User: The target is anaphase-promoting complex subunit 10, part of a ubiquitin ligase that controls mitosis.

Target sequence: MSIKVSGTQNNNIFKDEKEGKLREVGNQAAWSLSSCKPGFGVEQLRDDAYDTYWQSDGPQPHLANIQFRRKTTIYDICFFANYKADESYTPNKISIRVGSHFNDLIEVELLEMTEPVGWISVPLKDSNDKPIRTFMIQVAILSNHQNGRDTHVRRIKVRSPTHTTDLSTSRVQTYSSPELQMYSVLR

The starting design is a 69-residue minibinder: SEDEQLKNQLKFLQKIKELIEEGFEDLIELAKEDGDSEEFEELKEDLKENIKQYEIMAKEYEERVRKHQ

Modelled complex:
Amino acid sequence: MSIKVSGTQNNNIFKDEKEGKLREVGNQAAWSLSSCKPGFGVEQLRDDAYDTYWQSDGPQPHLANIQFRRKTTIYDICFFANYKADESYTPNKISIRVGSHFNDLIEVELLEMTEPVGWISVPLKDSNDKPIRTFMIQVAILSNHQNGRDTHVRRIKVRSPTHTTDLSTSRVQTYSSPELQMYSVLR
Amino acid sequence: SEDEQLKNQLKFLQKIKELIEEGFEDLIELAKEDGDSEEFEELKEDLKENIKQYEIMAKEYEERVRKHQ
């Protein structure tokens, strides 16, 4: 099964975050990239500026690995794309895999993009049409427009429903004394 | 370059190690209140999965380093 998008996208993804229905959880994860040029890595992929990006520097597929400490409920993963700026560096096929570790990853969605501009939301659902629960998400950039070798990925967001029963986010935070809570924020 | 890719792999291993260390800290805190709780057992199982991931990544890193030389 694949999700196909084309051209300019609706940037309405922020509505559910503003309404408190979804929260971005990528900061709870450890991120790695299979390759990057110096200065074009995880920090540029995750910052709030749309003019920065992860730029790969290695063989395809280009991988972003997102490892959570706890099994986490995931509603969707979002990508910001700008074909007009990135041209042949723009991804056109992205495989999204989930699992507990590298040896049990399963592709849950394939995203195909044609000249995309804007935010793209990819819901991640199990066979019961429920948000998945996973330790790890792997984003694999399989190919780019115009057969480009290296990729530009400008943003990835990972979002959870706000009112989940994930133990890692509710219990550990509320257990801490004020000093431990401050320690958690400083991490 | 392959050297940069190896550095990135090592950096990720170090981050997973930090997640494991945080998991042990959390497990110790939960044990002070109720070491037999469902929450304690779930954290323990999640920690085991992260340790397994670390072991897989460490083995792959060591193999890649050996082949690079």

Where does it sit?

Expert: Its two helices lie across target strands bearing Ala30, Gln67 and Phe135, and loops bearing Arg69, Arg70, His101 and Phe102. All structures and binding effects here are computed, not measured. Each change is made on the template, the best design so far, and compared with it.

User: What does p.Gln14Arg do in the first helix?

Expert: Predicted affinity stays about the same, so the template stands. The binder moves somewhat, but neither glutamine nor arginine keeps a lasting contact with the target.

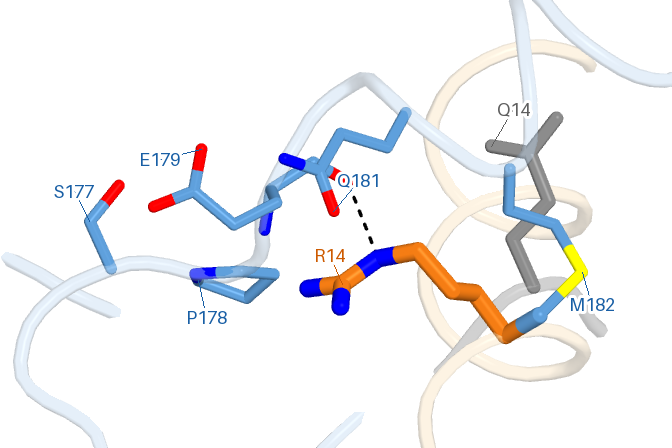
The p.Gln14Arg site near target Pro178, Glu179 and Gln181, with the old side chain gray, the new one orange and target residues blue. These views use one predicted model apiece and draw its polar contacts as dashes; the text goes by what most predictions agree on, which may be fewer bonds.

User: And p.Asp26Phe, further along that helix?

Expert: Predicted affinity falls sharply, and the change is dropped. Asp26 forms a salt bridge with target Arg69, which uncharged phenylalanine cannot make. That loss is a plausible cause, though this design has no reliable placement to inspect.

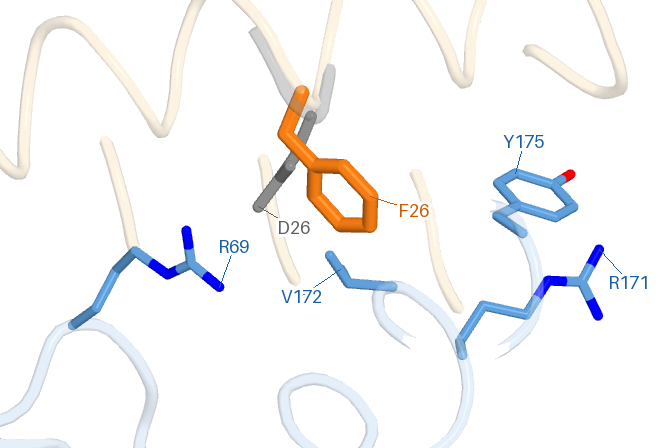
The p.Asp26Phe variant laid onto the template's pose, near target Arg69, Arg171 and Tyr175.

User: What about p.Gln53Leu in the second helix?

Expert: Predicted binding is weaker, so glutamine stays. Gln53 nestles against target Gln67, His101 and Phe102, hydrogen-bonding to Gln67 and the Phe102 backbone. Leucine's side chain cannot form those bonds, which may explain the result, but its placement is uncertain.

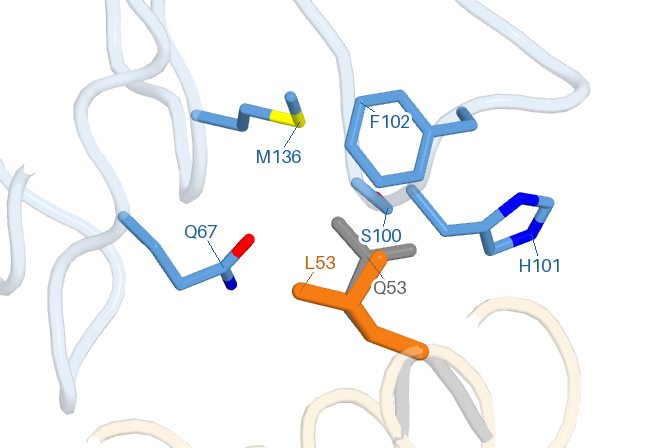
The p.Gln53Leu variant laid onto the template's pose, near target Gln67, His101 and Phe102.

User: How does p.Glu49Thr fare, a turn earlier?

Expert: Predicted affinity increases greatly, and this design becomes the template. Glu49 rests against target Phe135, while threonine touches both Phe135 and Ser100. A short, uncharged side chain may fit better beside the aromatic ring, although the added contact hardly explains so large a gain.

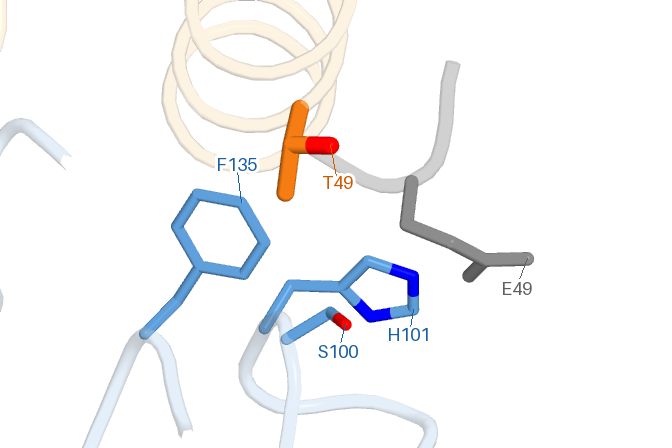
The p.Glu49Thr site with target Ser100, His101 and Phe135.

User: What happens with p.Gln53Met?

Expert: Predicted binding is much weaker, and the template keeps Gln53. Methionine still meets target Gln67, His101 and Phe102 and even reaches Met136, but glutamine's hydrogen bonds are gone. As with leucine, nonpolar bulk seems a poor substitute for the amide.

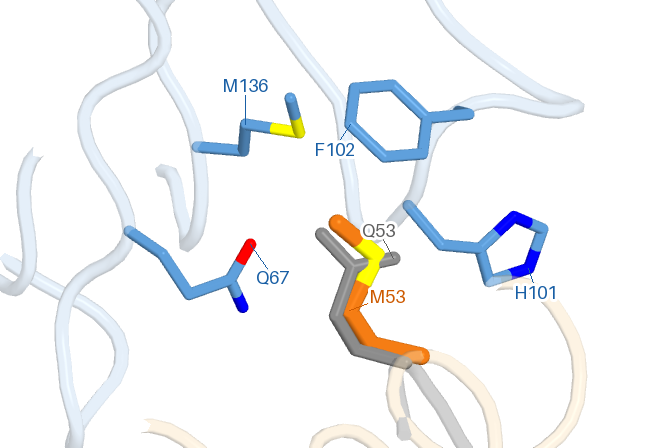
The p.Gln53Met site with target Gln67, His101, Phe102 and Met136.

User: And p.Ser1Asn, at the binder's N-terminus?

Expert: Predicted affinity is essentially unchanged, so serine remains. The binder settles differently, but neither the template's Ser1 nor the asparagine engages the target consistently.

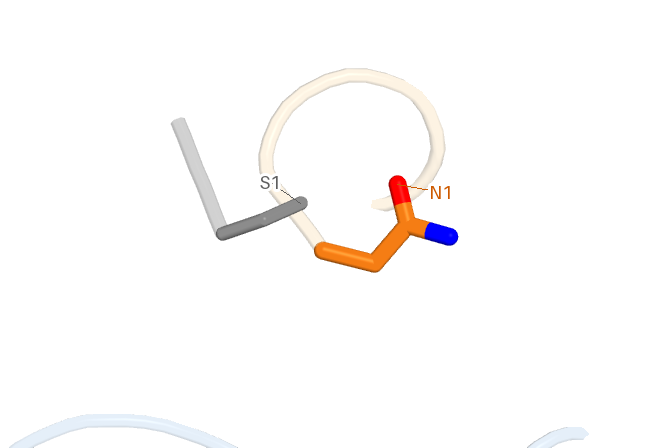
The p.Ser1Asn site, with no target residue close enough to draw.

User: What does p.Gln53Pro do?

Expert: Predicted affinity decreases steeply, and proline is not kept. It cannot supply glutamine's hydrogen bonds to target Gln67 and Phe102, and it tends to break helices. Either could matter, since the prediction offers no dependable arrangement to tell them apart.

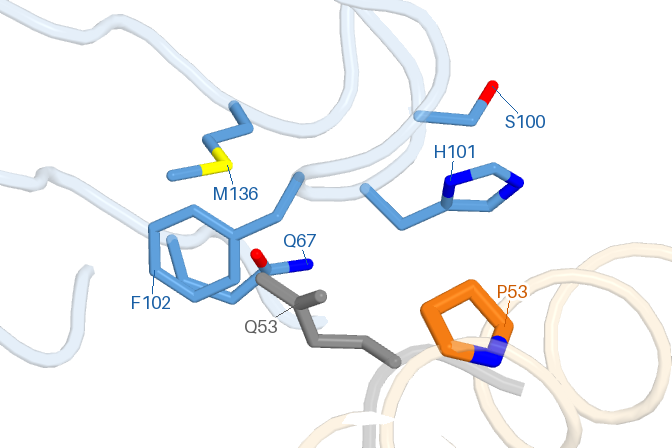
The p.Gln53Pro variant laid onto the template's pose, near target Gln67, His101 and Phe102.

User: How about p.Asp26Glu?

Expert: Predicted affinity rises, and Glu26 joins Thr49 in the template. Aspartate pairs only with target Arg69, whereas glutamate forms salt bridges with Arg69 and Arg70. Its extra methylene probably brings the negative charge within reach of both.

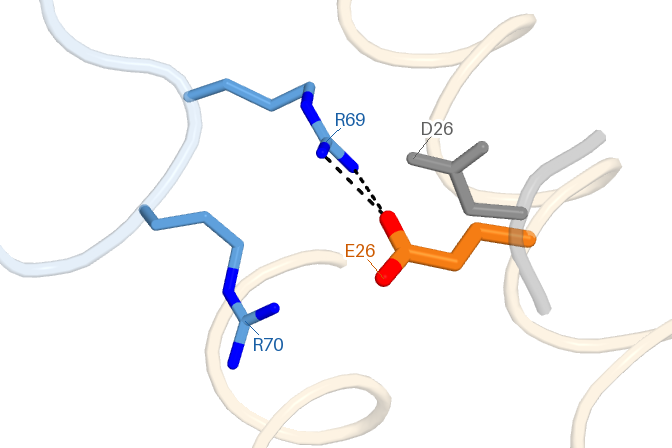
The p.Asp26Glu site with target Arg69 and Arg70.

User: What about p.Lys15Arg with p.Leu19Phe, both in the first helix?

Expert: Predicted binding is stronger, and both enter the template. Arg15 lies against target Ala30, as lysine does. Leu19 touches only target Arg69, while phenylalanine also covers Ala29, Ala30 and Phe68.

The binder repositions, bringing its Glu4 to target Pro38 and its Gln5 to target Ser35 and the Asp57 backbone. Binder Phe12 leaves target Asn65, and binder Asn50 loses its hydrogen bond to target Gln67. The ring's broader coverage may help, but neither change can be credited alone.

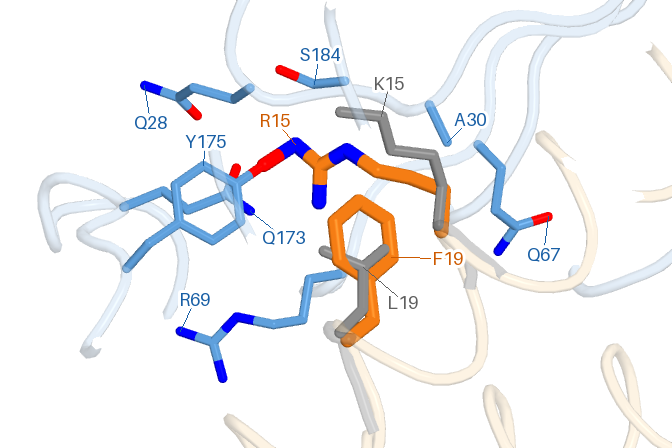
The p.Lys15Arg and p.Leu19Phe sites near target Ala30, Gln67 and Arg69, with the old binder laid onto the new pose.

User: And p.Phe12Tyr with p.Arg15Thr?

Expert: Predicted affinity decreases, so neither is adopted. Tyrosine keeps phenylalanine's contacts with target Ala30, Trp31, Ser32 and Gln67 but loses Phe102, while threonine still touches Ala30. As the binder moves, its Gln5 loses the hydrogen bond to target Asp57, and its Glu39 the salt bridge to target Arg171. Either change could be responsible.

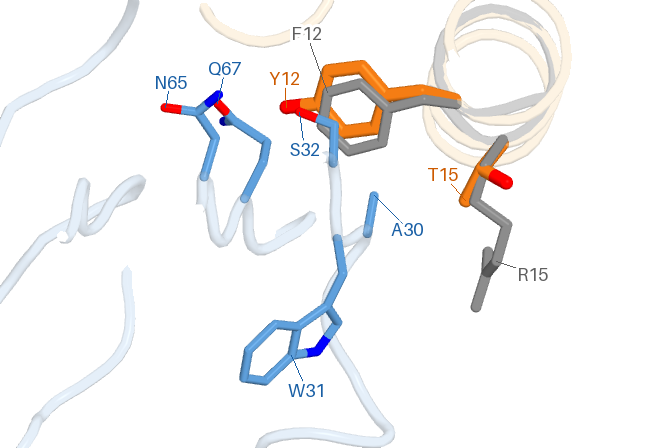
The p.Phe12Tyr and p.Arg15Thr sites near target Ala30, Trp31 and Ser32, with the old binder laid onto the new pose.

User: What does p.Gln5Tyr do, early in the first helix?

Expert: Predicted affinity holds roughly level, and Gln5 stays. Tyrosine rests on target Ser34, giving up glutamine's contact with Ser35 and bond to the Asp57 backbone. In the adjusted placement, binder Phe12 leaves target Phe102, but the binder's Ser1 backbone bonds to target Asp57, perhaps compensating.

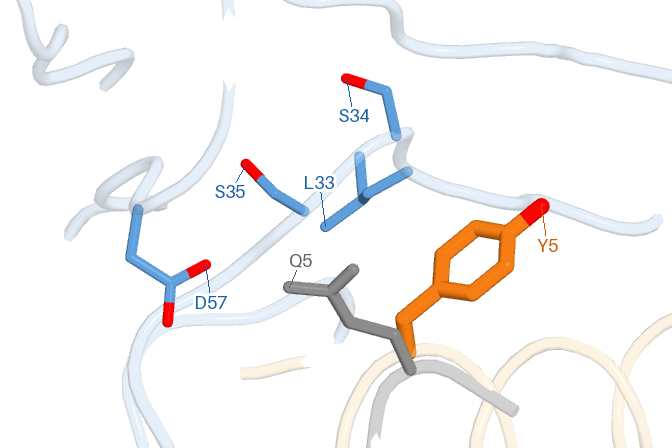
The p.Gln5Tyr site with target Ser34, Ser35 and Asp57.

User: How does p.Glu39Asp fare with p.Leu43Lys, in the second helix?

Expert: Predicted affinity falls, and the pair is discarded. The shorter aspartate loses glutamate's salt bridge with target Arg171. Lysine puts a positive charge beside target Arg70, where leucine offers nonpolar contact.

The binder shifts, its Asp46 loses a salt bridge to target Arg70, and its Glu4 and Gln5 lose links to target Pro38 and Asp57. Poorer charge matching is a likely cause, though the two effects cannot be separated.

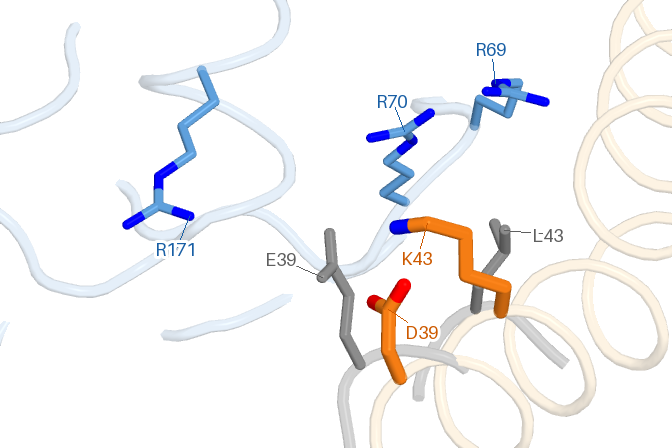
The p.Glu39Asp and p.Leu43Lys sites with target Arg69, Arg70 and Arg171.

User: What about p.Glu42Phe, in the same helix?

Expert: Predicted binding is about as strong as before, leaving the template as it is. Glu42 only grazes target Arg70 and Ser168. With some binder movement, phenylalanine settles against target Leu167 and Ser168, but brings no evident benefit.

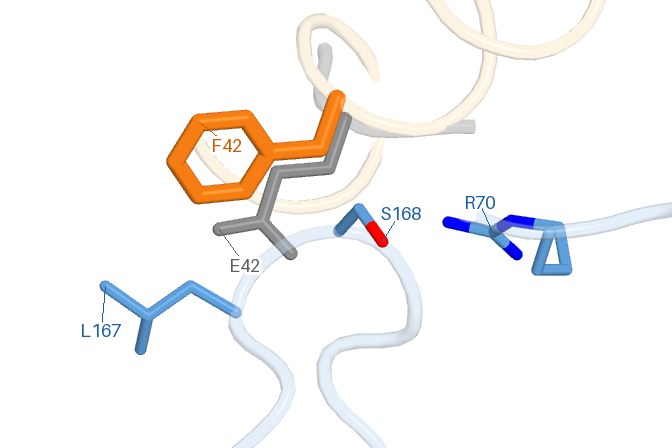
The p.Glu42Phe site with target Arg70, Leu167 and Ser168.

User: And p.Glu42Val?

Expert: Predicted affinity again shows little difference, so Glu42 remains. Valine just brushes target Arg70, and in the altered placement binder Glu39 loses its salt bridge to target Arg171. Position 42 appears tolerant, and that bridge may be dispensable.

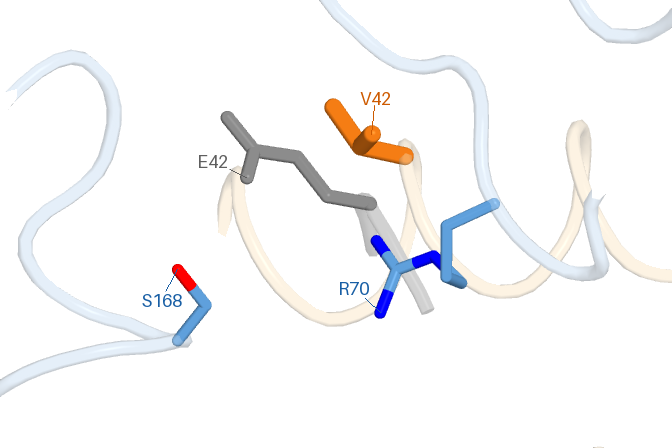
The p.Glu42Val site with target Arg70 and Ser168.

User: What happens with p.Phe19Ala?

Expert: Predicted affinity falls a long way, and Phe19 is retained. Alanine keeps target Arg69 but loses Ala29, Ala30 and Phe68. The binder moves, separating its Gln5 from target Ser35 and Asp57, and its Ile56 from target Phe102. The ring apparently fills space that helps seat both helices.

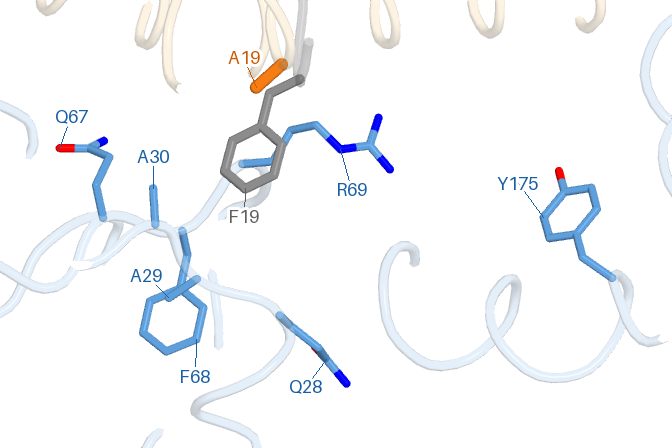
The p.Phe19Ala site with target Ala29, Ala30, Phe68 and Arg69.

User: How about p.Asp46Tyr, in the second helix?

Expert: Predicted binding is far weaker, so aspartate stays. Asp46 touches target Phe135, forms a salt bridge with Arg70 and hydrogen-bonds to the Lys71 backbone. Tyrosine gives up both polar links, instead bonding to the target's Phe68 backbone and touching Ser100 and Phe135.

The repositioned binder gains polar links through its Glu4, Lys11 and Arg15, but loses its Gln5 contacts and the one between its Phe12 and target Gln67. The new links seem unable to replace a compact acid beside target Arg70.

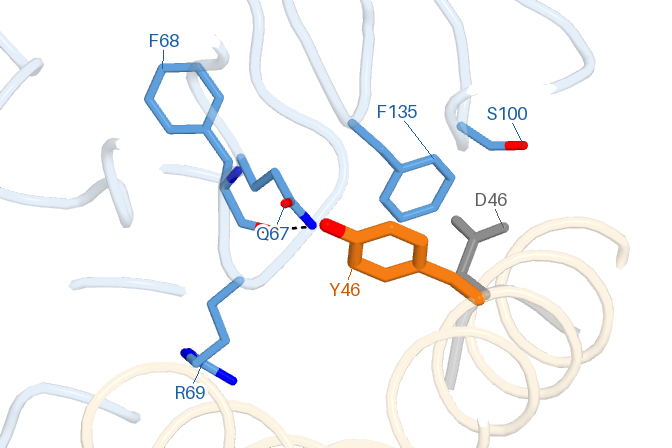
The p.Asp46Tyr site near target Phe68, Ser100 and Phe135, with the old binder laid onto the new pose.

User: And p.Phe19Val?

Expert: Predicted affinity decreases, though less than with alanine, and phenylalanine stays. Valine touches target Arg69 and Tyr175 but misses Ala29, Ala30 and Phe68. The binder shifts, its Gln9 meeting target Met182 while its Glu4 and Gln5 lose their contacts. Valine probably replaces too little of the ring's bulk.

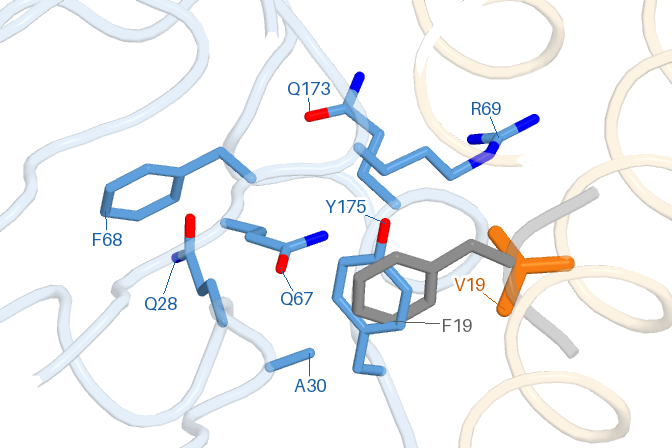
The p.Phe19Val site with target Ala30, Phe68, Arg69 and Tyr175.

User: Which design is best overall?

Expert: It carries p.Lys15Arg, p.Leu19Phe, p.Asp26Glu and p.Glu49Thr. Its predicted binding is much stronger than the starting design's, and its interface is modelled with confidence.

Final sequence: SEDEQLKNQLKFLQRIKEFIEEGFEELIELAKEDGDSEEFEELKEDLKTNIKQYEIMAKEYEERVRKHQ

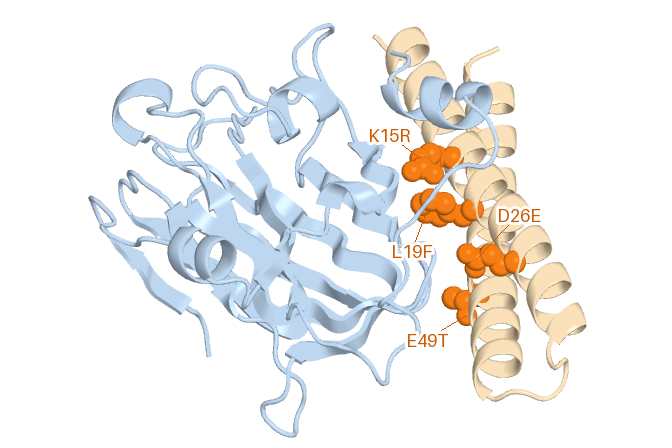
The final complex, with the target pale blue, the binder pale orange and side chains that differ from the start as orange spheres.

User: What does this target want from a binder?

Expert: On the first helix, the predictions favor a large ring at position 19, covering target Ala29, Ala30, Phe68 and Arg69, and glutamate at 26, reaching target Arg69 and Arg70. Binder Phe12 and Arg15 are worth keeping, though their separate contributions are unresolved.

On the second helix, they favor aspartate at 46 for target Arg70, a small uncharged threonine at 49 beside target Phe135, and glutamine at 53 for hydrogen bonds to target Gln67 and the Phe102 backbone. Binder positions 1, 5, 14 and 42 tolerate the substitutions tried.

The predictions argue against shrinking binder residue 19, replacing the acids at 26 or 46 with aromatics, and putting nonpolar residues or proline at 53. More tentatively, they disfavor positive charge at 43, beside target Arg70.